# Minibinder substitutions against a HicB-like antitoxin

A helical leucine flanked by acidic side chains marks the binding site on the target, a HicB-like antitoxin domain-containing protein from an unclassified Oribacterium. All structures and binding effects described here are computed, not measured.

Target sequence: MAETNIVYPVIIKKDGDTYLVYVPDFDGMTEGTSLANAIEMARDYIGLACLEFDDRKEALPKMSTAEQAKMLAKEKADDEEFAFSDGEVTYVDLNLPKYKAQVRNQSVKKNCTLPQWLSEEAEEAGINFSKVLQDGLIAILRSRA

Starting binder, 93 residues: SRRARLKLAINRLRFLLRRIYYFGQYDPVDEILDLLEEFVEEFDIDDEEIEEILEELREAVEDLKEGNNPRDIESYERLLELLERLEEIVERQ

Here is the predicted structure of the unmutated complex.
Amino acid sequence: MAETNIVYPVIIKKDGDTYLVYVPDFDGMTEGTSLANAIEMARDYIGLACLEFDDRKEALPKMSTAEQAKMLAKEKADDEEFAFSDGEVTYVDLNLPKYKAQVRNQSVKKNCTLPQWLSEEAEEAGINFSKVLQDGLIAILRSRA
Amino acid sequence: SRRARLKLAINRLRFLLRRIYYFGQYDPVDEILDLLEEFVEEFDIDDEEIEEILEELREAVEDLKEGNNPRDIESYERLLELLERLEEIVERQ
């Protein structure tokens, strides 16, 4: 069975009540309210970043090891308050195909304009605008397959 | 430090903008606007370039919301470019 999960090291450092997260291979930062939340935020950060790489048609960054992640943290010019070189490293995995599917299934608001008479008559008839739009778009897209 | 706090704020803004674009939801807009206000208020900023970028960011976020298309690629690319410019300035601090 082919491996579908991607994996990246993250560095987590507690700062007061906040868990700071550094993602070396994406040069990214995020934060969480607990260790578990920080790992979840790291996974979400990686997922969103990967979608951006895919949109740009660029290869994903190569996975660093924990040692390489610490070296990258040290090489980055961090302020002393957020020195991630002394943080704890953990590996975070992500099922990227599943994450992409999750994004694709989200409802998106669209703004549109209709002739006034049509809008008023549709409202009086109790028509669900969103359903009509969705059904119509699906039918058109299927006819173009 | 001030620089570290600014870098964290920029990264949080980028994350929230990505969520708007990829998930197609405006939920993060209020948090973005709050962060932009905090940026001006808490980080004793008298740099005209930074003030201009923050105003452009605020205006672009409001335009994105008014357009009622959270996945407008041109708005998204403009916002990311403004954040990159802001990040470059903060790195010089």

That leucine is target Leu48, and the binder's first helix lies across it. Each design is built on the best design so far and compared with it, and substitutions carry forward only where stated.

Design 1: R18L+N68S. Binder Arg18 rests on target Leu48 and forms a salt bridge with Glu52, while binder Asn68, in a loop, meets target Asn111. The pair yields a binder predicted to be about equivalent to the start. The binder shifts, Leu18 lies against target Leu48 and Glu52, and Ser68 has no lasting contact. Nonpolar packing may make up for the lost salt bridge.

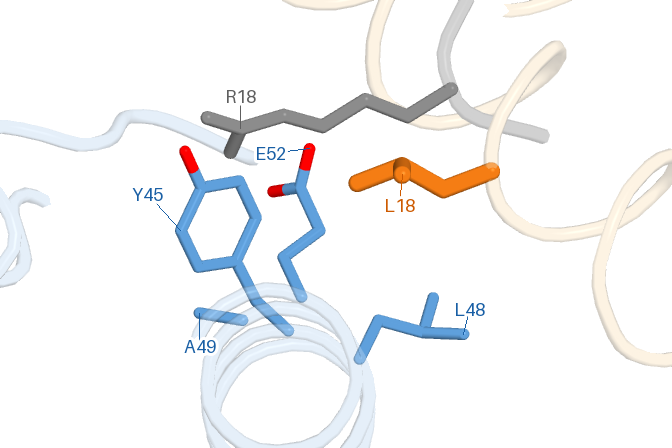
R18L, with the old side chain in gray, the new one in orange, and target Tyr45, Leu48, Ala49 and Glu52 in blue. Only one of the repeated predictions is pictured each time, with dashes for its possible hydrogen bonds; the text follows the consensus of the predictions, so the two can differ.

Design 2: F15W+R18F. Binder Phe15 sits against target Met41, Asp44, Tyr45 and Leu48, one helical turn from the binder's Arg18. The resulting binder is expected to grip the target less firmly. No reliable bound arrangement emerges, so crowding by the bulky rings is only a possible cause.

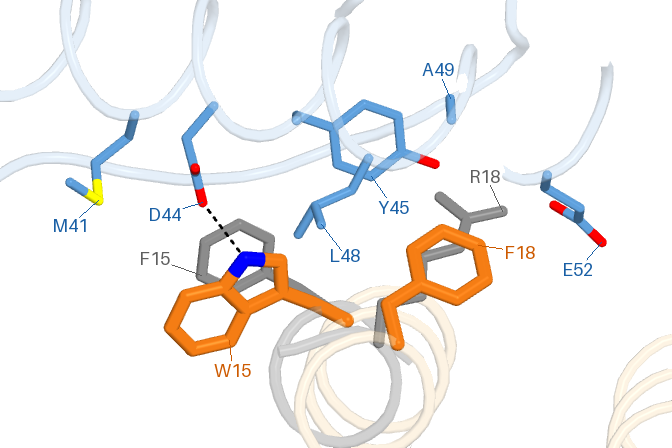
F15W+R18F beside target Met41, Asp44, Tyr45, Leu48 and Glu52.

Design 3: F15M. A flexible side chain replaces the ring lying between target Met41 and Leu48. Predicted binding is roughly maintained. Met15 still touches target Asp44, Tyr45 and Leu48, though not Met41, suggesting that this position need not be aromatic.

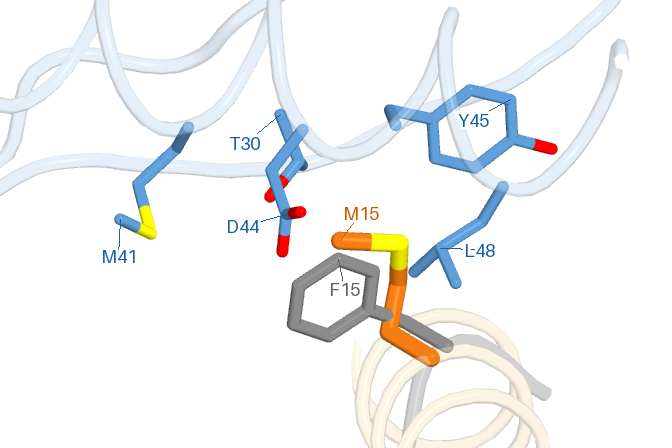
F15M with target Met41, Asp44, Tyr45 and Leu48.

Design 4: G24M. Binder Gly24, in the loop after the first helix, grazes target Ser107, Val108 and Lys109. Computed affinity stays about level. Met24 only brushes target Ser107, so the added side chain apparently finds no pocket.

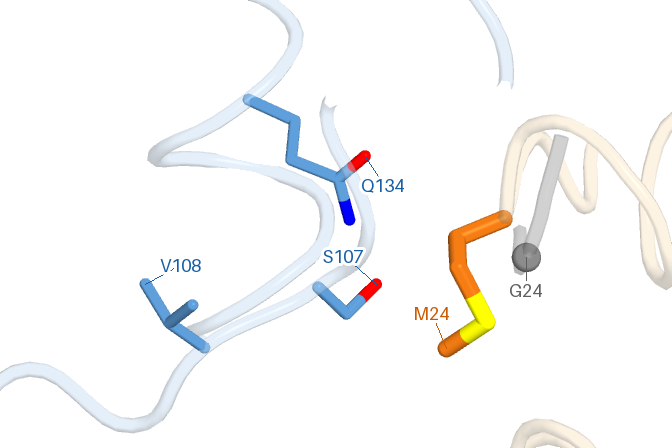
G24M near target Ser107, Val108 and Gln134.

Design 5: L8A+F15L+N69L. Binder Leu8 lightly touches target Leu20, Met29, Thr30, Glu31 and Phe82. Binder Phe15 covers the patch around target Tyr45, and binder Asn69 hydrogen-bonds to target Lys110. Together the substitutions yield a far looser binder in the prediction. It cannot be placed with confidence, so contacts do not identify the cause. Reduced packing and removal of the Asn69 amide could both contribute.

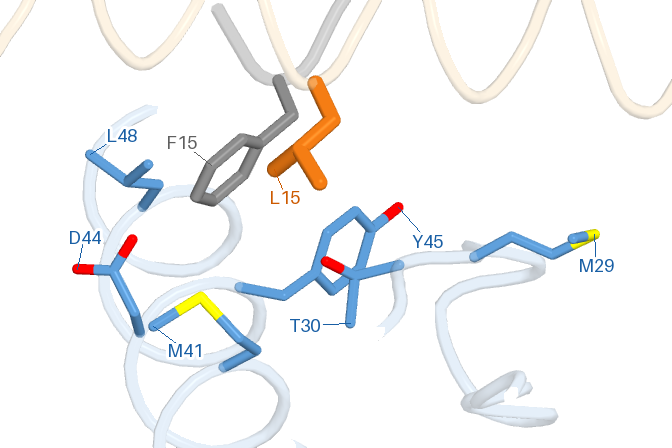
F15L with target Met41, Asp44, Tyr45 and Leu48.

Design 6: N68Q+L80Y. Binder Asn68 contacts target Asn111, and Leu80, on the binder's fourth helix, just reaches target Glu52. The modelled grip is about as firm as before. Gln68 only skims target Asn111, while Tyr80 settles against target Glu52. Elsewhere a salt bridge forms to target Glu81 and another to Asp78 disappears, so gains and losses may cancel.

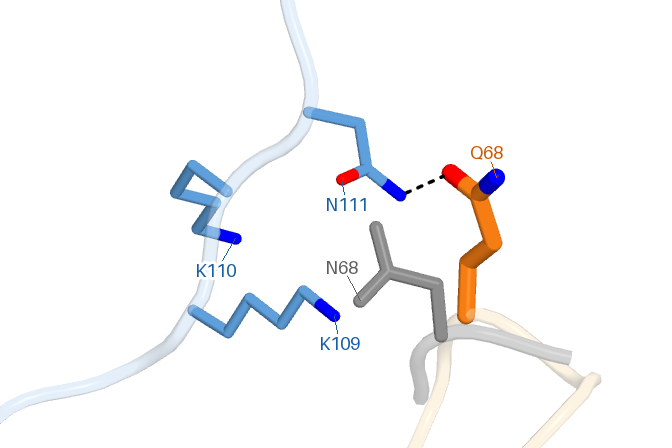
N68Q beside target Lys109, Lys110 and Asn111.

Design 7: R18K. Binder Arg18 lies on target Leu48 and pairs with Glu52. With lysine there, binding is expected to be largely maintained. Lys18 preserves both interactions and also packs against target Glu52, as seems reasonable for another long, positive side chain.

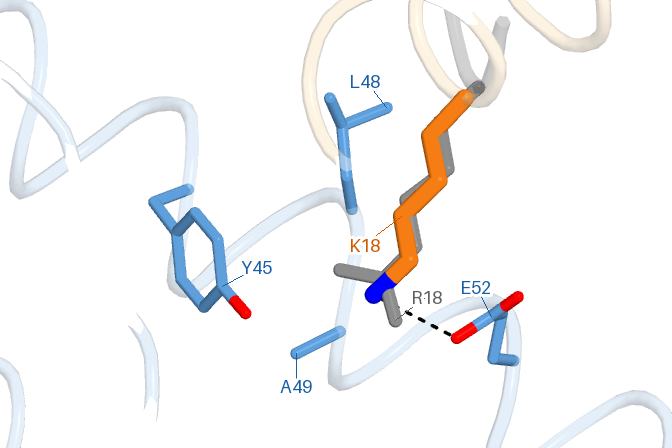
R18K with target Tyr45, Leu48, Ala49 and Glu52.

Design 8: Q25L. Binder Gln25, a loop residue, makes glancing contact with target Ser107. Predicted affinity is essentially unchanged. Leu25 merely brushes target Gln106, probably burying too little surface to matter.

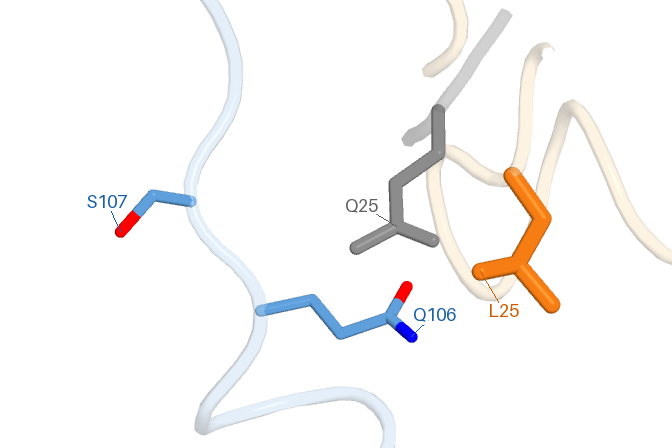
Q25L near target Gln106 and Ser107.

Design 9: Y22R+Q25F. Binder Tyr22 lies along target Leu48, Leu51, Glu52 and Asp55 and hydrogen-bonds to Asp55, while binder Gln25 sits at the rim. The pair yields a binder computed to be looser, with no dependable placement. Since position 25 tolerates leucine, losing the tyrosine ring and hydroxyl is the likelier cause, though neither substitution is tested alone.

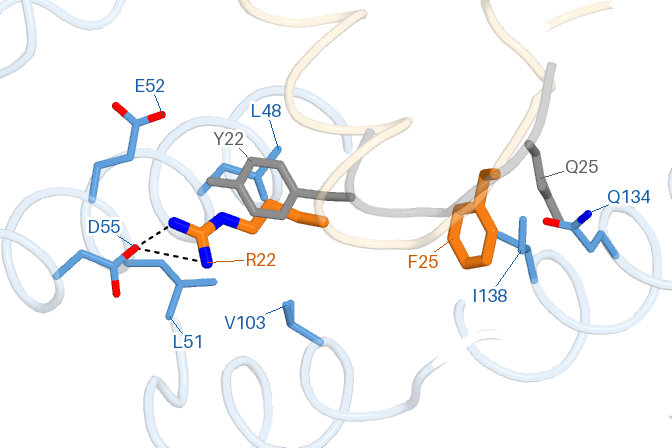
Y22R+Q25F with target Leu48, Leu51, Glu52, Asp55 and Val103.

Design 10: S1N+R3N+L8A. Binder Ser1 hydrogen-bonds to target Asp79 and Glu81, binder Arg3 pairs with that same aspartate, and binder Leu8 skims the target's strands. This binder is predicted to hold about as firmly. Neither asparagine makes a stable contact, Ala8 grazes target Met29, and binder Asn11 gains a hydrogen bond to target Tyr45. The polar contacts at the binder's N-terminus appear dispensable, and L8A alone seems unlikely to explain design 5.

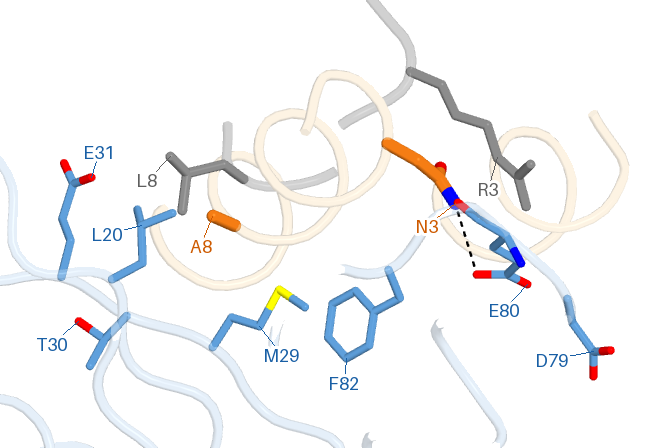
R3N+L8A near target Met29, Thr30, Glu31, Asp79 and Phe82.

Design 11: N68G. This removes the binder loop side chain resting on target Asn111. Predicted binding is enhanced, and N68G carries forward. Gly68 has no persistent contact, and binder Lys7 loses its salt bridge to target Asp78, so contacts do not explain the gain. Glycine may allow a loop shape less accessible to asparagine, serine or glutamine.

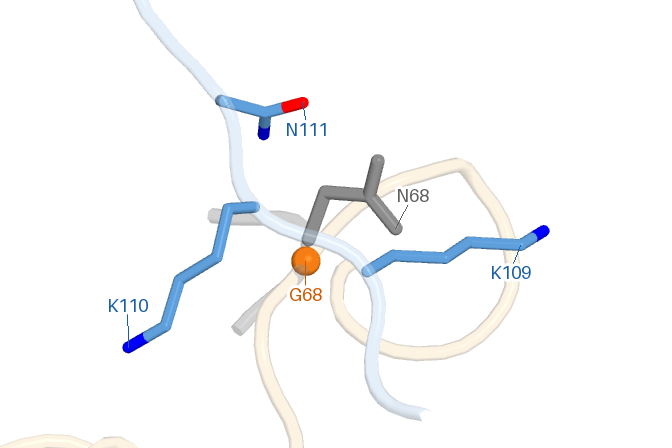
N68G beside target Lys109, Lys110 and Asn111.

Design 12: R18M+Y26L. Binder Arg18 now touches target Leu48 and Ala49 and pairs with Glu52, while binder Tyr26 has no regular partner. Computed affinity remains close to that of the best design so far. Met18 lies against target Leu48 and Glu52, and Leu26 stays unengaged. Again, packing at position 18 seems sufficient without a charge.

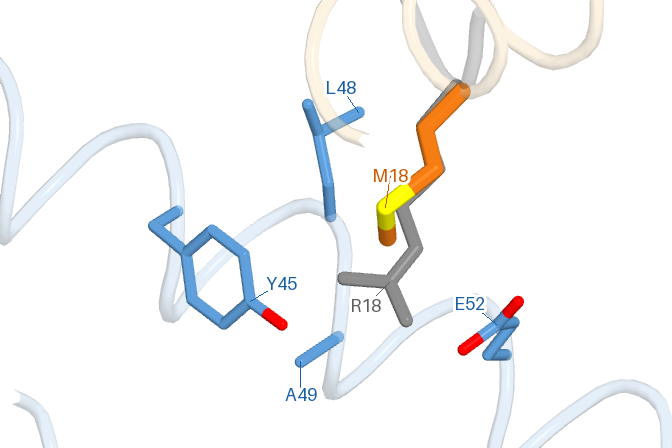
R18M with target Tyr45, Leu48, Ala49 and Glu52.

Design 13: Y21E. Tyr21, on the binder's first helix, only brushes target Asp55. The substitution yields a binder predicted to be far looser. Glu21 finds no stable partner, and neighboring binder Tyr22 loses its hydrogen bonds to the backbone of target Leu51 and Glu52. A plausible cause is repulsion between the new carboxylate and the acidic surface around target Asp55.

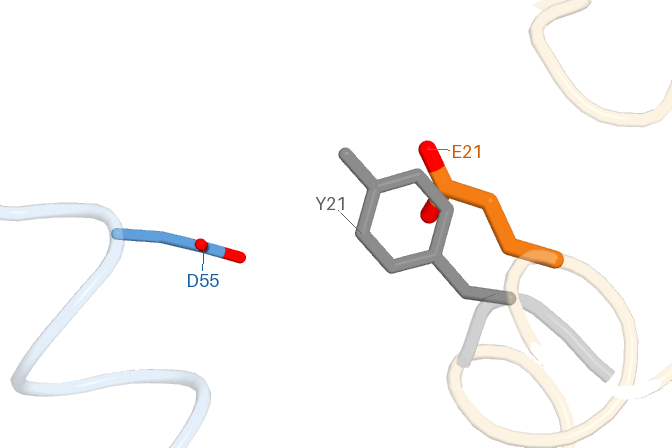
Y21E near target Asp55.

Design 14: A4V+F15I+R18M. Binder Ala4 grazes target Asp79, while binder Phe15 and Arg18 cover the target helix from Met41 to Glu52. The modelled grip is firmer, and all three substitutions carry forward alongside N68G. The binder repositions, placing Val4 on target Phe82, Ile15 on target Tyr45, and Met18 on target Leu48 and Glu52. The branched side chains may fit these aromatic residues well, but no single substitution can be credited.

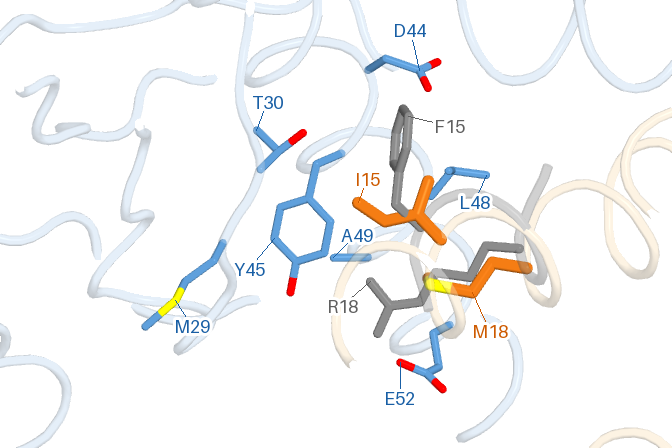
F15I+R18M with target Asp44, Tyr45, Leu48 and Glu52.

Design 15: R19K. Binder Arg19 forms a salt bridge with target Asp44 and leans on Leu48. Binding is predicted to stay much the same. Lys19 retains both interactions despite a shift of the binder, suggesting that either long cation serves.

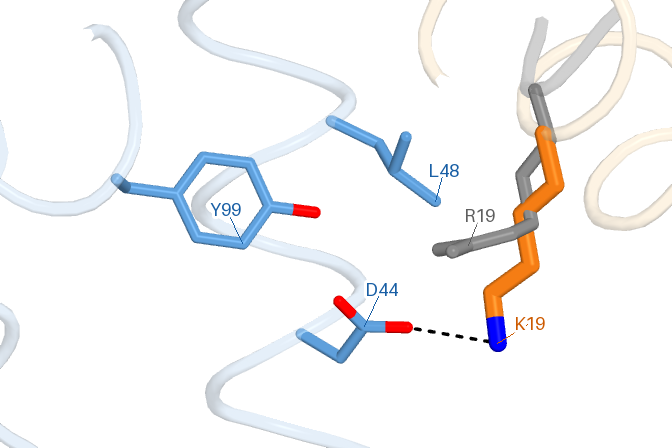
R19K with target Asp44, Leu48 and Tyr99.

Design 16: K7E. Binder Lys7 now rests against target Met29. Expected affinity is about maintained after the charge reversal. The binder moves, Glu7 only grazes target Met29, and binder Leu8 loses its packing there. Charge at position 7 appears to matter little.

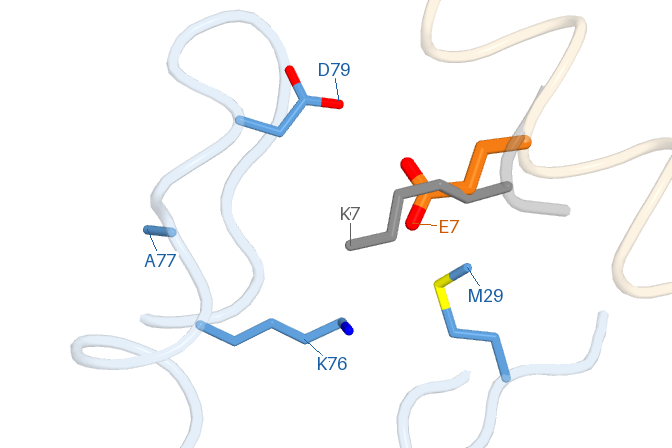
K7E near target Met29, Lys76, Ala77 and Asp79.

Design 17: K7R+R12L. Binder Lys7 contacts target Met29, while binder Arg12, originally paired with target Glu31, now hardly reaches it. The pair yields a binder predicted to be tighter, and both substitutions are kept. Arg7 only skims target Met29, but Leu12 lies against target Thr30 and Glu31. Binder Asn11 and Tyr22 gain hydrogen bonds to the backbone of target Met29 and Leu51, respectively. Leucine may seat the helix better against the strand, although its effect is not isolated.

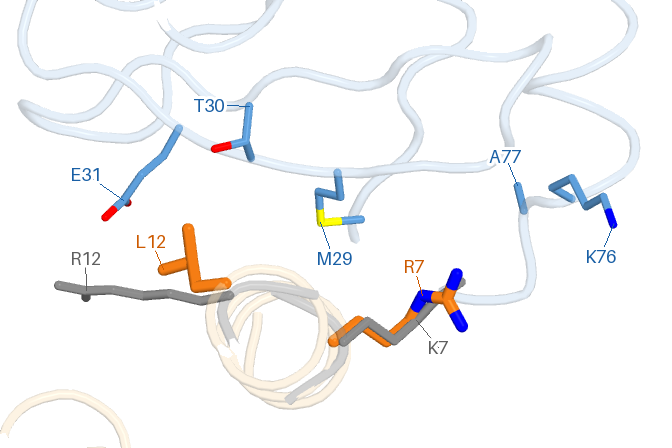
K7R+R12L beside target Met29, Thr30 and Glu31.

The best design overall is design 17, carrying A4V+K7R+R12L+F15I+R18M+N68G. It is predicted to bind far better than the start, and its interface is modelled with confidence.

Final binder: SRRVRLRLAINLLRILLMRIYYFGQYDPVDEILDLLEEFVEEFDIDDEEIEEILEELREAVEDLKEGGNPRDIESYERLLELLERLEEIVERQ

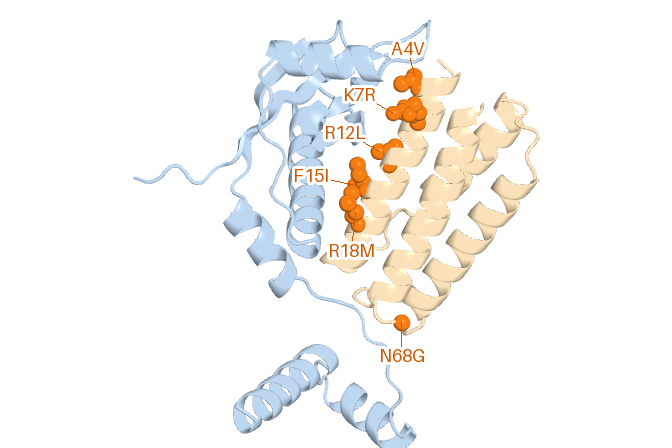
The final complex, with the target in pale blue, the binder in pale orange, and side chains that differ from the start as orange spheres.

The predictions favor a binder whose first helix presents a largely nonpolar face: Val4 against target Phe82, Leu8 and Leu12 along the target strand from Met29 to Glu31, Ile15 on target Tyr45, and Met18 across target Leu48 and Glu52. Position 15 need not be aromatic, and position 18 accepts leucine, methionine or a long cation. Away from that helix, glycine is favored at loop position 68.

On the target's acidic helix, the favored designs keep arginine or lysine at binder position 19 for target Asp44, and tyrosine at 22 for target Leu51, Glu52 and Asp55. They also retain binder Asn11 at target Met29, binder Phe23 among target Leu48, Tyr99 and Val103, and binder Tyr76 at target Glu52, although these are never varied.

The predictions most clearly disfavor glutamate at binder position 21. They also argue against F15W+R18F, Y22R+Q25F and especially L8A+F15L+N69L, where the individual contributions remain unresolved.